# Side-chain substitutions in a minibinder against a bacterial cupin domain-containing protein

The target is a cupin domain-containing protein from bacteria.

Target sequence: MIIHRNAMKTELKEHMRGGDGTVTLVHFDSAENMKNCRLMAELTIPPGASIGEHSHDEETEYYIILSGTGIVVDEGTERAVGPGDVVVTGNGASHSIRNSGSVPLVFHAVIVTYGTEA

Starting minibinder: GRSRYRFDDDYAAPFMPNEEARRRWRRNRPPLTPENGQETFARAYRAAGGAYTAAQLATIDRSLRRQVNQ

In silico complex, binder last:
Amino acid sequence: MIIHRNAMKTELKEHMRGGDGTVTLVHFDSAENMKNCRLMAELTIPPGASIGEHSHDEETEYYIILSGTGIVVDEGTERAVGPGDVVVTGNGASHSIRNSGSVPLVFHAVIVTYGTEA
Amino acid sequence: GRSRYRFDDDYAAPFMPNEEARRRWRRNRPPLTPENGQETFARAYRAAGGAYTAAQLATIDRSLRRQVNQ
């Protein structure tokens, strides 16, 4: 199935997860059309903005970094990220991400869901 | 849904308008498998116009295999 970009839904999230500024999300598809996924979107974090700390239970979030640079805080540890990186957070872990640079930070967020497997 | 549904701080909006919708969706999803994990990222890759690097795809594949094999 092909979903044309002009049919994709855009969301503006102020203070996303308690962060700073406004994050733009362009949703590629909705969770009811996907089996093990509840978020599949392109996110743009402008300079000075962020997504606040949050955790993922029974799921794994992937940030696929396309352009710009940022700082991810992963369980309290800061890591620099840039184009070509993939950030993986799940199994109860927490993360935040901020744009500490001067150009937009653009990445794709994909949340893969799974039940309690243990 | 609610007639006054708005974006909320839970990342399920706007595609999961309330907690009952989220619970129904969770009950109906299949277990994660290699096939449906790969299909999820094949869909993302197509929507991205093929923008992911081979290294990014390899990292994703390794992560999915680890999750399925736990």
């Amino acid at each position: 199935m092909i979903i044309h970009r002009n049919a994709m839904k855009t969301e503006l999230k102020e203070h996303m997860r308690g962060g700073d500024g406004t994050v733009t999300l362009v949703h590629f598809d909705s969770a009811e059309n996907m089996k093990n996924c509840r978020l599949m979107a392109e996110l743009t974090i402008p300079p000075g903005a962020s997504i606040g700390e949050h955790s993922h239970d029974e799921e794994t979030e992937y940030y696929i970094i396309l352009s710009g640079t940022g700082i991810v805080v992963d369980e309290g540890t800061e890591r620099a990220v840039g184009p070509g990186d993939v950030v993986v957070t799940g199994n109860g872990a927490s993360h935040s991400i901020r744009n500490s640079g001067s150009v937009p930070l653009v990445f794709h967020a994909v949340i893969v869901t799974y039940g309690t497997e243990a | 849904g609610r007639s006054r549904y708005r974006f909320d701080d839970d990342y399920a909006a706007p595609f999961m308008p309330n907690e009952e919708a989220r619970r129904r969706w969770r009950r109906n999803r299949p277990p994660l498998t290699p096939e449906n994990g790969q299909e999820t990222f094949a869909r993302a890759y197509r929507a991205a116009g093929g923008a992911y690097t081979a290294a990014q795809l390899a990292t994703i594949d390794r992560s999915l295999r680890r999750q399925v094999n736990q």

All structures and binding outcomes here are computed, not measured.

## Round 1: R22Y

Binder R22, in helix 1, has no consistent contact with the target. Does R22Y make a better, worse or equivalent binder?

Better, by prediction, so this becomes the current lead. The tyrosine lies against target R38 and hydrogen-bonds to it, probably suiting that positive neighbor better than another arginine does.

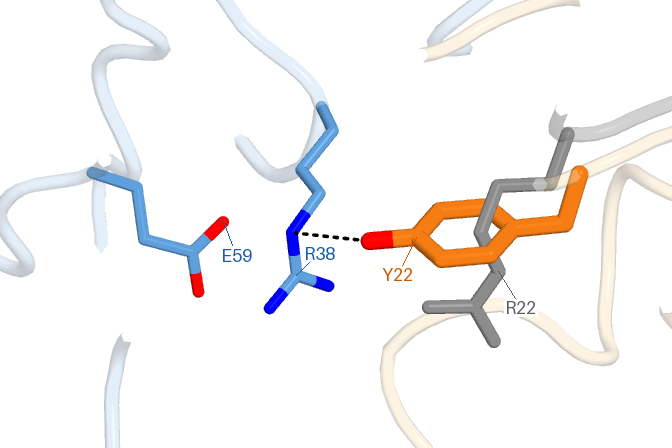
R22Y near target R38 and E59, with the old side chain gray, the new one orange and target residues blue. Only one of the repeated predictions is pictured each time, with dashes for its possible hydrogen bonds; the discussion ignores those that don't recur across predictions.

## Round 2: D9I, L32Q and F41Y

In the binder's loops, D9 salt-bridges to target R17 and L32 rests on target V112 and Y114. F41, in helix 2, sits among target Y62, I64, V110 and V112. Should we expect these substitutions to help?

No, expect a steep decline. The variant cannot be placed reliably on the target. Adding polar groups to a hydrophobic patch is a plausible cause, though no substitution is isolated.

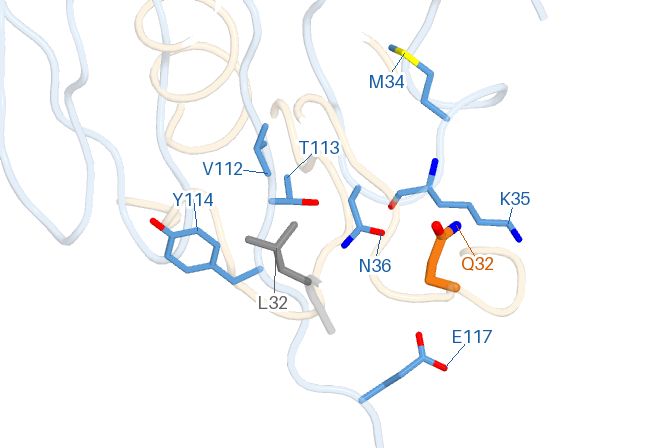
L32Q laid onto the earlier pose, near target N36, V112 and Y114.

## Round 3: P14D, F15Y and W25N

Binder loop residues P14 and F15 together contact target K9, E11, H27 and S30, while W25 in helix 1 covers target A31, C37, R38 and T113. How does the variant compare with the current lead?

It probably underperforms. All three positions lose their contacts, and the binder shifts. Losing the broad tryptophan ring may contribute.

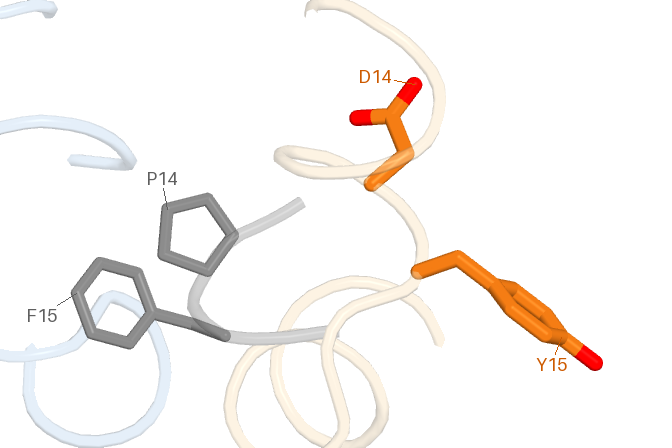
F15Y and P14D, with the old binder laid onto the new pose.

## Round 4: A48S

Binder A48, in helix 2, just grazes target H108. What binding outcome should we expect from serine?

Likely comparable, and the lead stays. Serine brushes target F28 and H108, apparently small enough to fit without adding much.

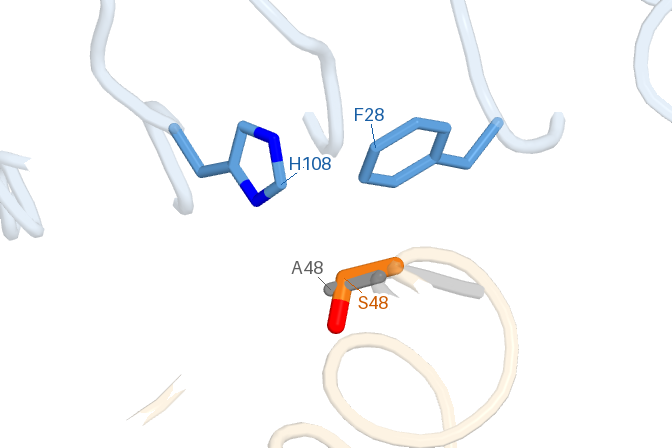
A48S beside target F28 and H108.

## Round 5: D10E, P14S and R26V

Binder D10 salt-bridges to target K13, P14 contacts target K9 and E11, and R26 in helix 1 pairs with target E59. What happens to target engagement?

Probably no change. E10 and V26 disengage, and S14 only skims target R38. New hydrogen bonds from binder Y11 to target R38 and E59 may compensate. The substitutions are not kept.

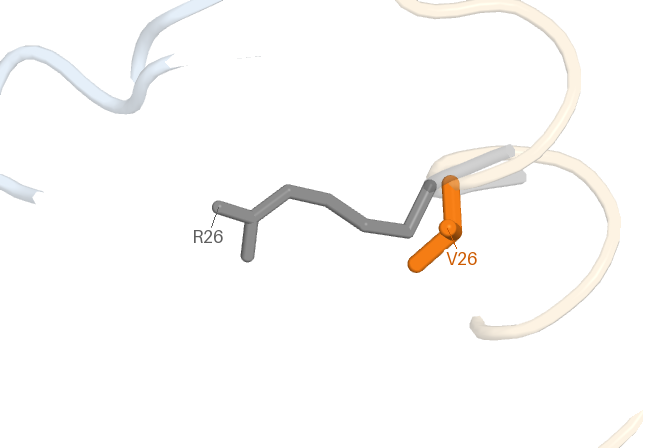
R26V, with the old binder laid onto the new pose.

## Round 6: P14G

Binder P14 touches target E11, and its backbone hydrogen-bonds to target K9. Is glycine better, worse or equivalent?

Equivalent, by prediction, so proline stays. Glycine merely grazes target K9, while binder D10 trades target K13 for R17 and R38. This loop seems able to find alternative partners.

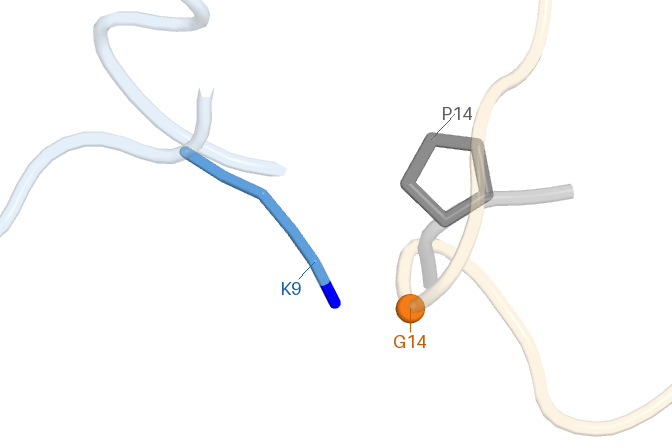
P14G near target K9, with the old binder laid onto the new pose.

## Round 7: A44R

Binder A44, in helix 2, sits against target M40. If we introduce arginine, should the binder improve?

No, expect a large decline. Arginine finds no stable partner, and the M40 contact disappears. A long, charged side chain probably cannot fit this close, nonpolar spot.

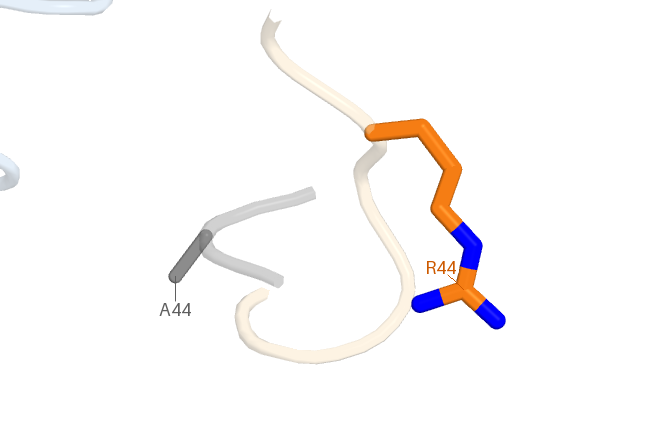
A44R, with the old binder laid onto the new pose.

## Round 8: R29F, A48I and L64I

Binder loop residue R29 hydrogen-bonds to the backbone of target M34 and K35. Binder A48 grazes target H108, and L64 in helix 3 grazes target Y62. How does this trio compare with the current lead?

It probably underperforms by a wide margin. F29 meets target K35, N36 and T113 without those hydrogen bonds, I48 presses on target F28 and H108, and I64 still grazes Y62. Lost bonds or crowding could be responsible, but the effects cannot be separated.

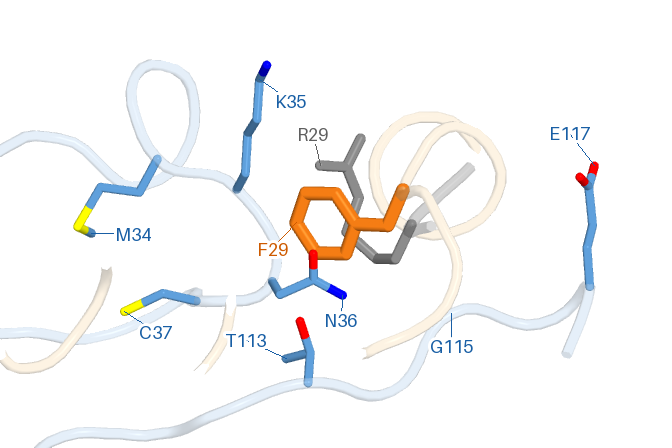
R29F among target M34, K35, N36 and T113.

## Round 9: A47Y

Binder A47, in helix 2, touches target F28. What is the expected outcome with tyrosine?

Likely comparable, so alanine stays. The ring also reaches target I3, M8, D29 and M40, and hydrogen-bonds to D29 and the F28 backbone. The contacts do not explain why this brings no gain.

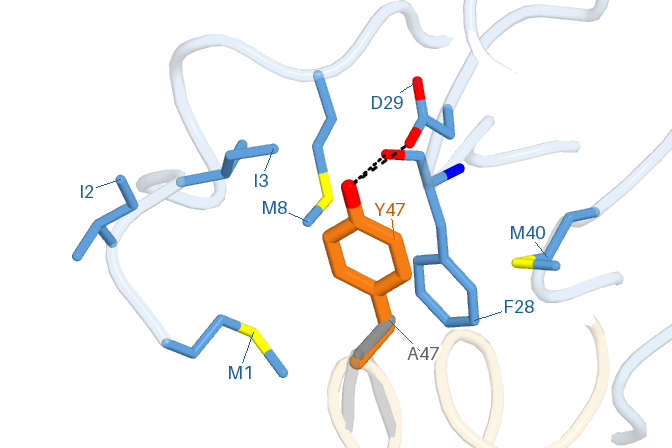
A47Y among target I3, M8, F28, D29 and M40.

## Round 10: D10E

Binder D10 pairs with target K13, touches M16 and hydrogen-bonds to the R17 backbone. What does glutamate alone do to engagement?

Probably nothing, and it is not kept. It lies against target M16 and R17 without the K13 salt bridge, suggesting that this bridge is dispensable.

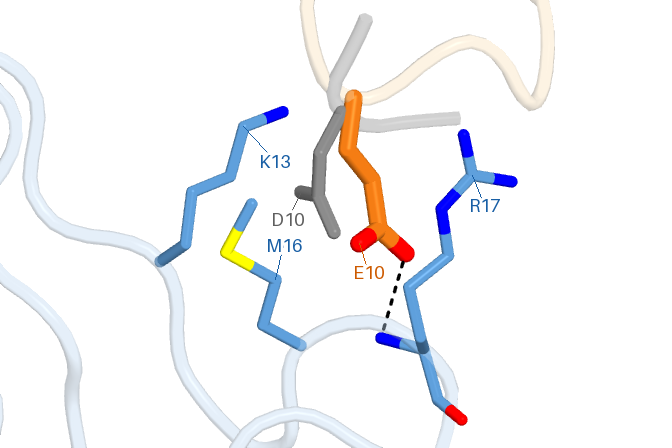
D10E near target K13, M16 and R17.

## Round 11: L32A, N36S and A48V

Binder L32 rests on target V112 and Y114. In helix 2, binder N36 hydrogen-bonds to the target's own N36, and A48 skims target H108. Is the variant better, worse or equivalent?

Much worse, by prediction. A32 touches only target Y114, S36 loses the hydrogen bond, and V48 meets target F28 and H108. Thinner packing at 32 and 36, or extra bulk at 48, could explain it.

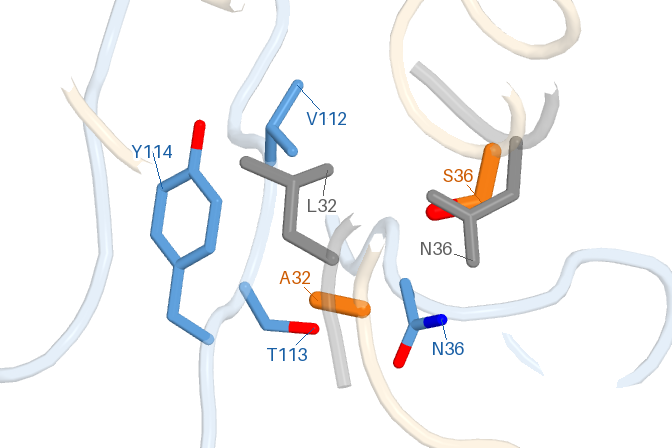
L32A and N36S near target N36, V112 and Y114.

## Round 12: Q56R

Binder Q56, in helix 3, lies against target I64, G84 and V86 and hydrogen-bonds to the backbone of I65 and D85. Should arginine improve things?

No, expect a sharp decline. It keeps target G84 and V86 but loses I64 and the hydrogen bonds. Glutamine's amide both donates and accepts such bonds, a fit that arginine probably cannot reproduce.

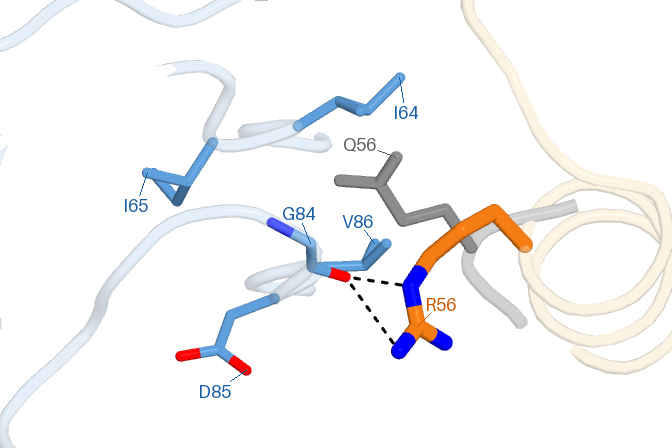
Q56R beside target I64, I65, G84, D85 and V86.

## Round 13: Q67T

Binder Q67, in helix 3, touches target Y114 and hydrogen-bonds to it. How does threonine compare?

It probably outperforms the current lead and is carried forward. Threonine stays against Y114 but lacks the hydrogen bond, so the contacts leave the gain unexplained.

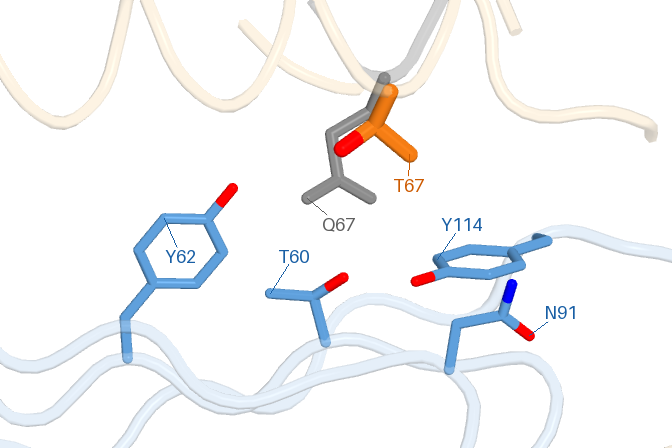
Q67T near target Y62, N91 and Y114.

## Round 14: W25D

Binder W25 covers target A31, C37 and R38 and hydrogen-bonds to the A31 backbone. What should we expect from aspartate?

Binding is likely impaired. Aspartate makes no lasting contact, even with target R38, and the binder shifts. As with asparagine in round 3, a small polar group seems a poor replacement for the ring.

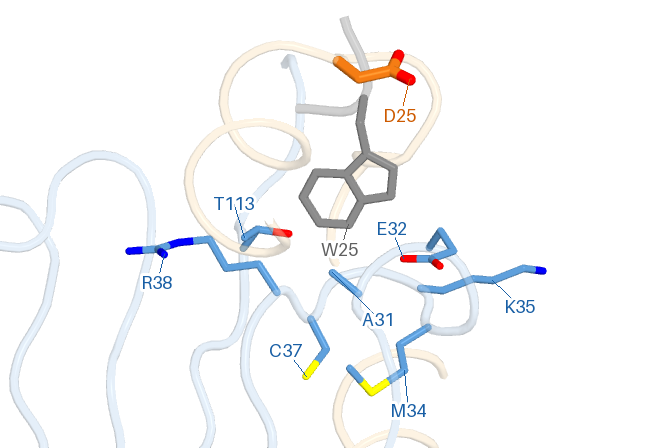
W25D near target A31, C37 and R38.

## Round 15: Y11P

Binder loop residue Y11 leans on target R38. What does proline do to engagement?

It probably strengthens it, and Y11P joins the lead. Proline nestles against target E11, K13, M16 and L25, while binder A12 takes over the R38 contact and binder R6 pairs with target E11. The rigid ring may steady a better-fitting loop shape.

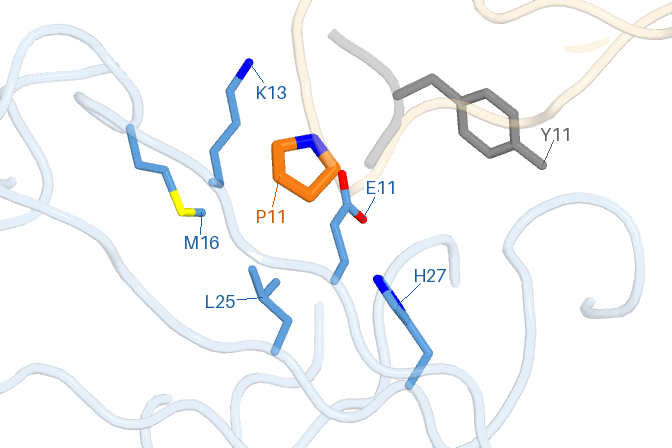
Y11P near target E11, K13, M16 and L25, with the old binder laid onto the new pose.

## Round 16: P31Q

Binder loop residue P31 touches target E117. Is glutamine better, worse or equivalent?

Worse, by prediction. Glutamine still touches E117, so that contact offers no explanation. Proline may help hold the loop in shape.

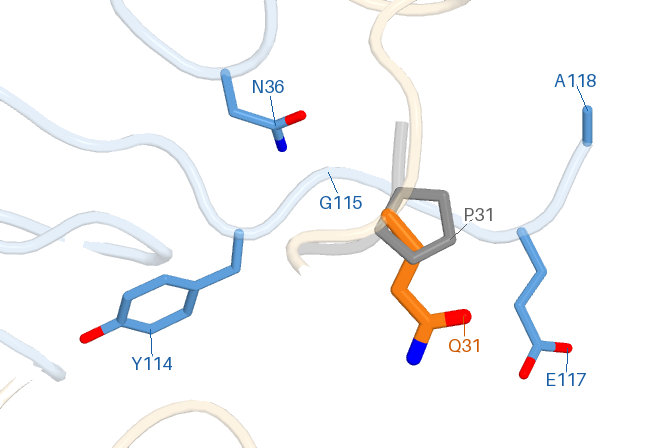
P31Q near target Y114, G115 and E117.

## Round 17: L64K

Binder L64 makes only glancing contact with target Y62. Should lysine bring an improvement?

No, expect a large decline. No reliable bound arrangement emerges. Leucine may support the binder's own helix packing, which would also be consistent with round 8.

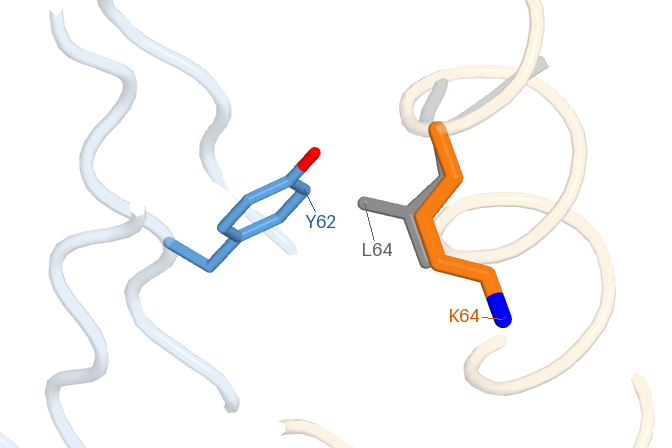
L64K near target Y62.

## Round 18: A13L, A44I and L64V

Binder loop residue A13 skims target A31 and R38, A44 meets target M40, and L64 grazes target Y62. How does this set compare with the current lead?

It probably falls far short. L13 settles against target A31 and R38, I44 reaches target F28, M40, H108 and V110, and V64 still grazes Y62. Crowding at 44 or losing leucine at 64 would fit earlier rounds, though neither is isolated here.

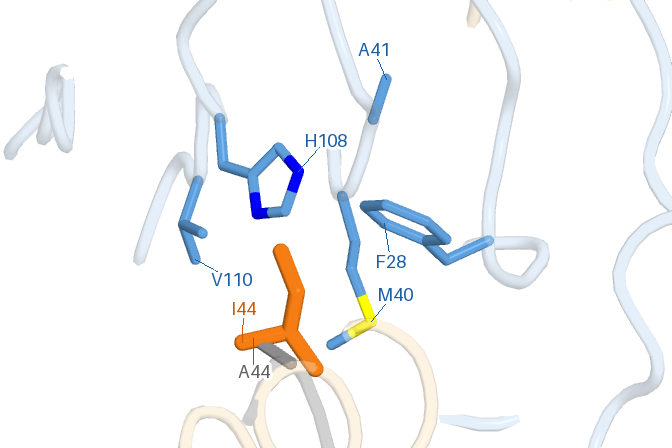
A44I among target F28, M40, H108 and V110.

## Round 19: P34L, T40L and T67Q

In binder helix 2, P34 has no regular target partner and T40 touches target C37. Binder T67 rests on target Y114. What do these substitutions do to engagement?

They probably strengthen it, and all are kept. L40 spans target N36, C37 and M40, L34 stays out of contact, and the restored Q67 hydrogen-bonds to target N91 and Y114. Fuller hydrophobic packing at 40 is a plausible reason, but no single substitution can take the credit.

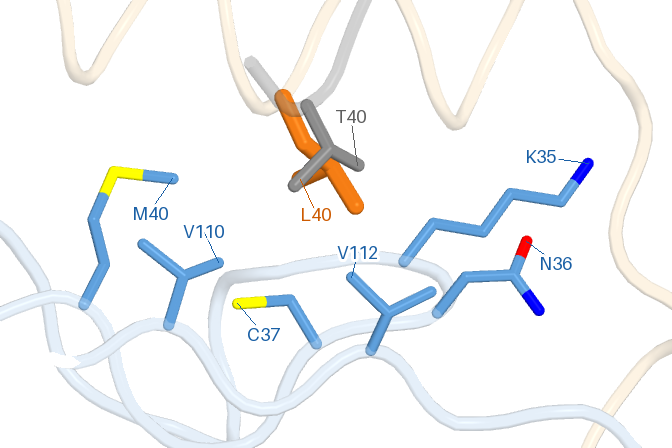
T40L near target N36, C37 and M40.

## The resulting design

The best design overall comes from round 19. It carries Y11P, R22Y, P34L and T40L, and is predicted to bind far better than the start, with a confidently modelled interface.

Final sequence: GRSRYRFDDDPAAPFMPNEEAYRRWRRNRPPLTLENGQELFARAYRAAGGAYTAAQLATIDRSLRRQVNQ

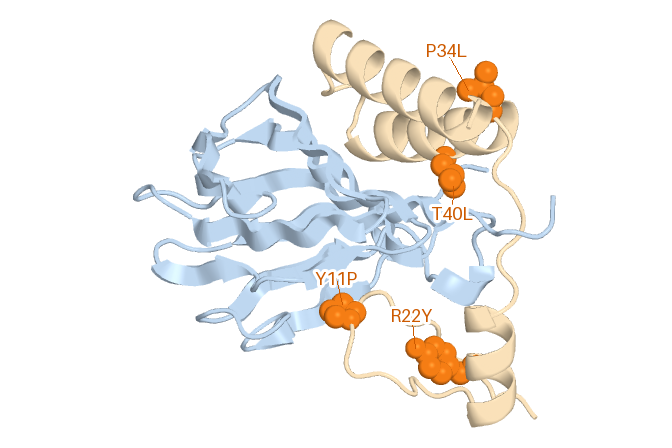
The final complex, with the target pale blue, the binder pale orange and side chains that differ from the start as orange spheres.

## What this target wants from a binder

The predictions favor a hydrophobic center, with binder L32, L40 and F41 covering target M40, Y62, I64, V110, V112 and Y114, and a small A44 against target M40. Binder Y52 and I60 add to the packing around target I64. Nearby polar contacts come from binder Q56, whose amide bonds to the target backbone, along with binder R29, N36 and R43.

Toward the edges, they favor tryptophan at binder position 25, proline at 11 and 31, and tyrosine at 22, although its contact with target R38 does not persist in the final model. Binder positions 10, 14 and 47 tolerate some change.

They argue against arginine at 44 or 56, lysine at 64 and small polar residues at 25. Combined substitutions also suggest, less firmly, avoiding bulk at 44 and 48 and leaving L32 and F41 intact. Extra contacts alone do not guarantee better predicted binding.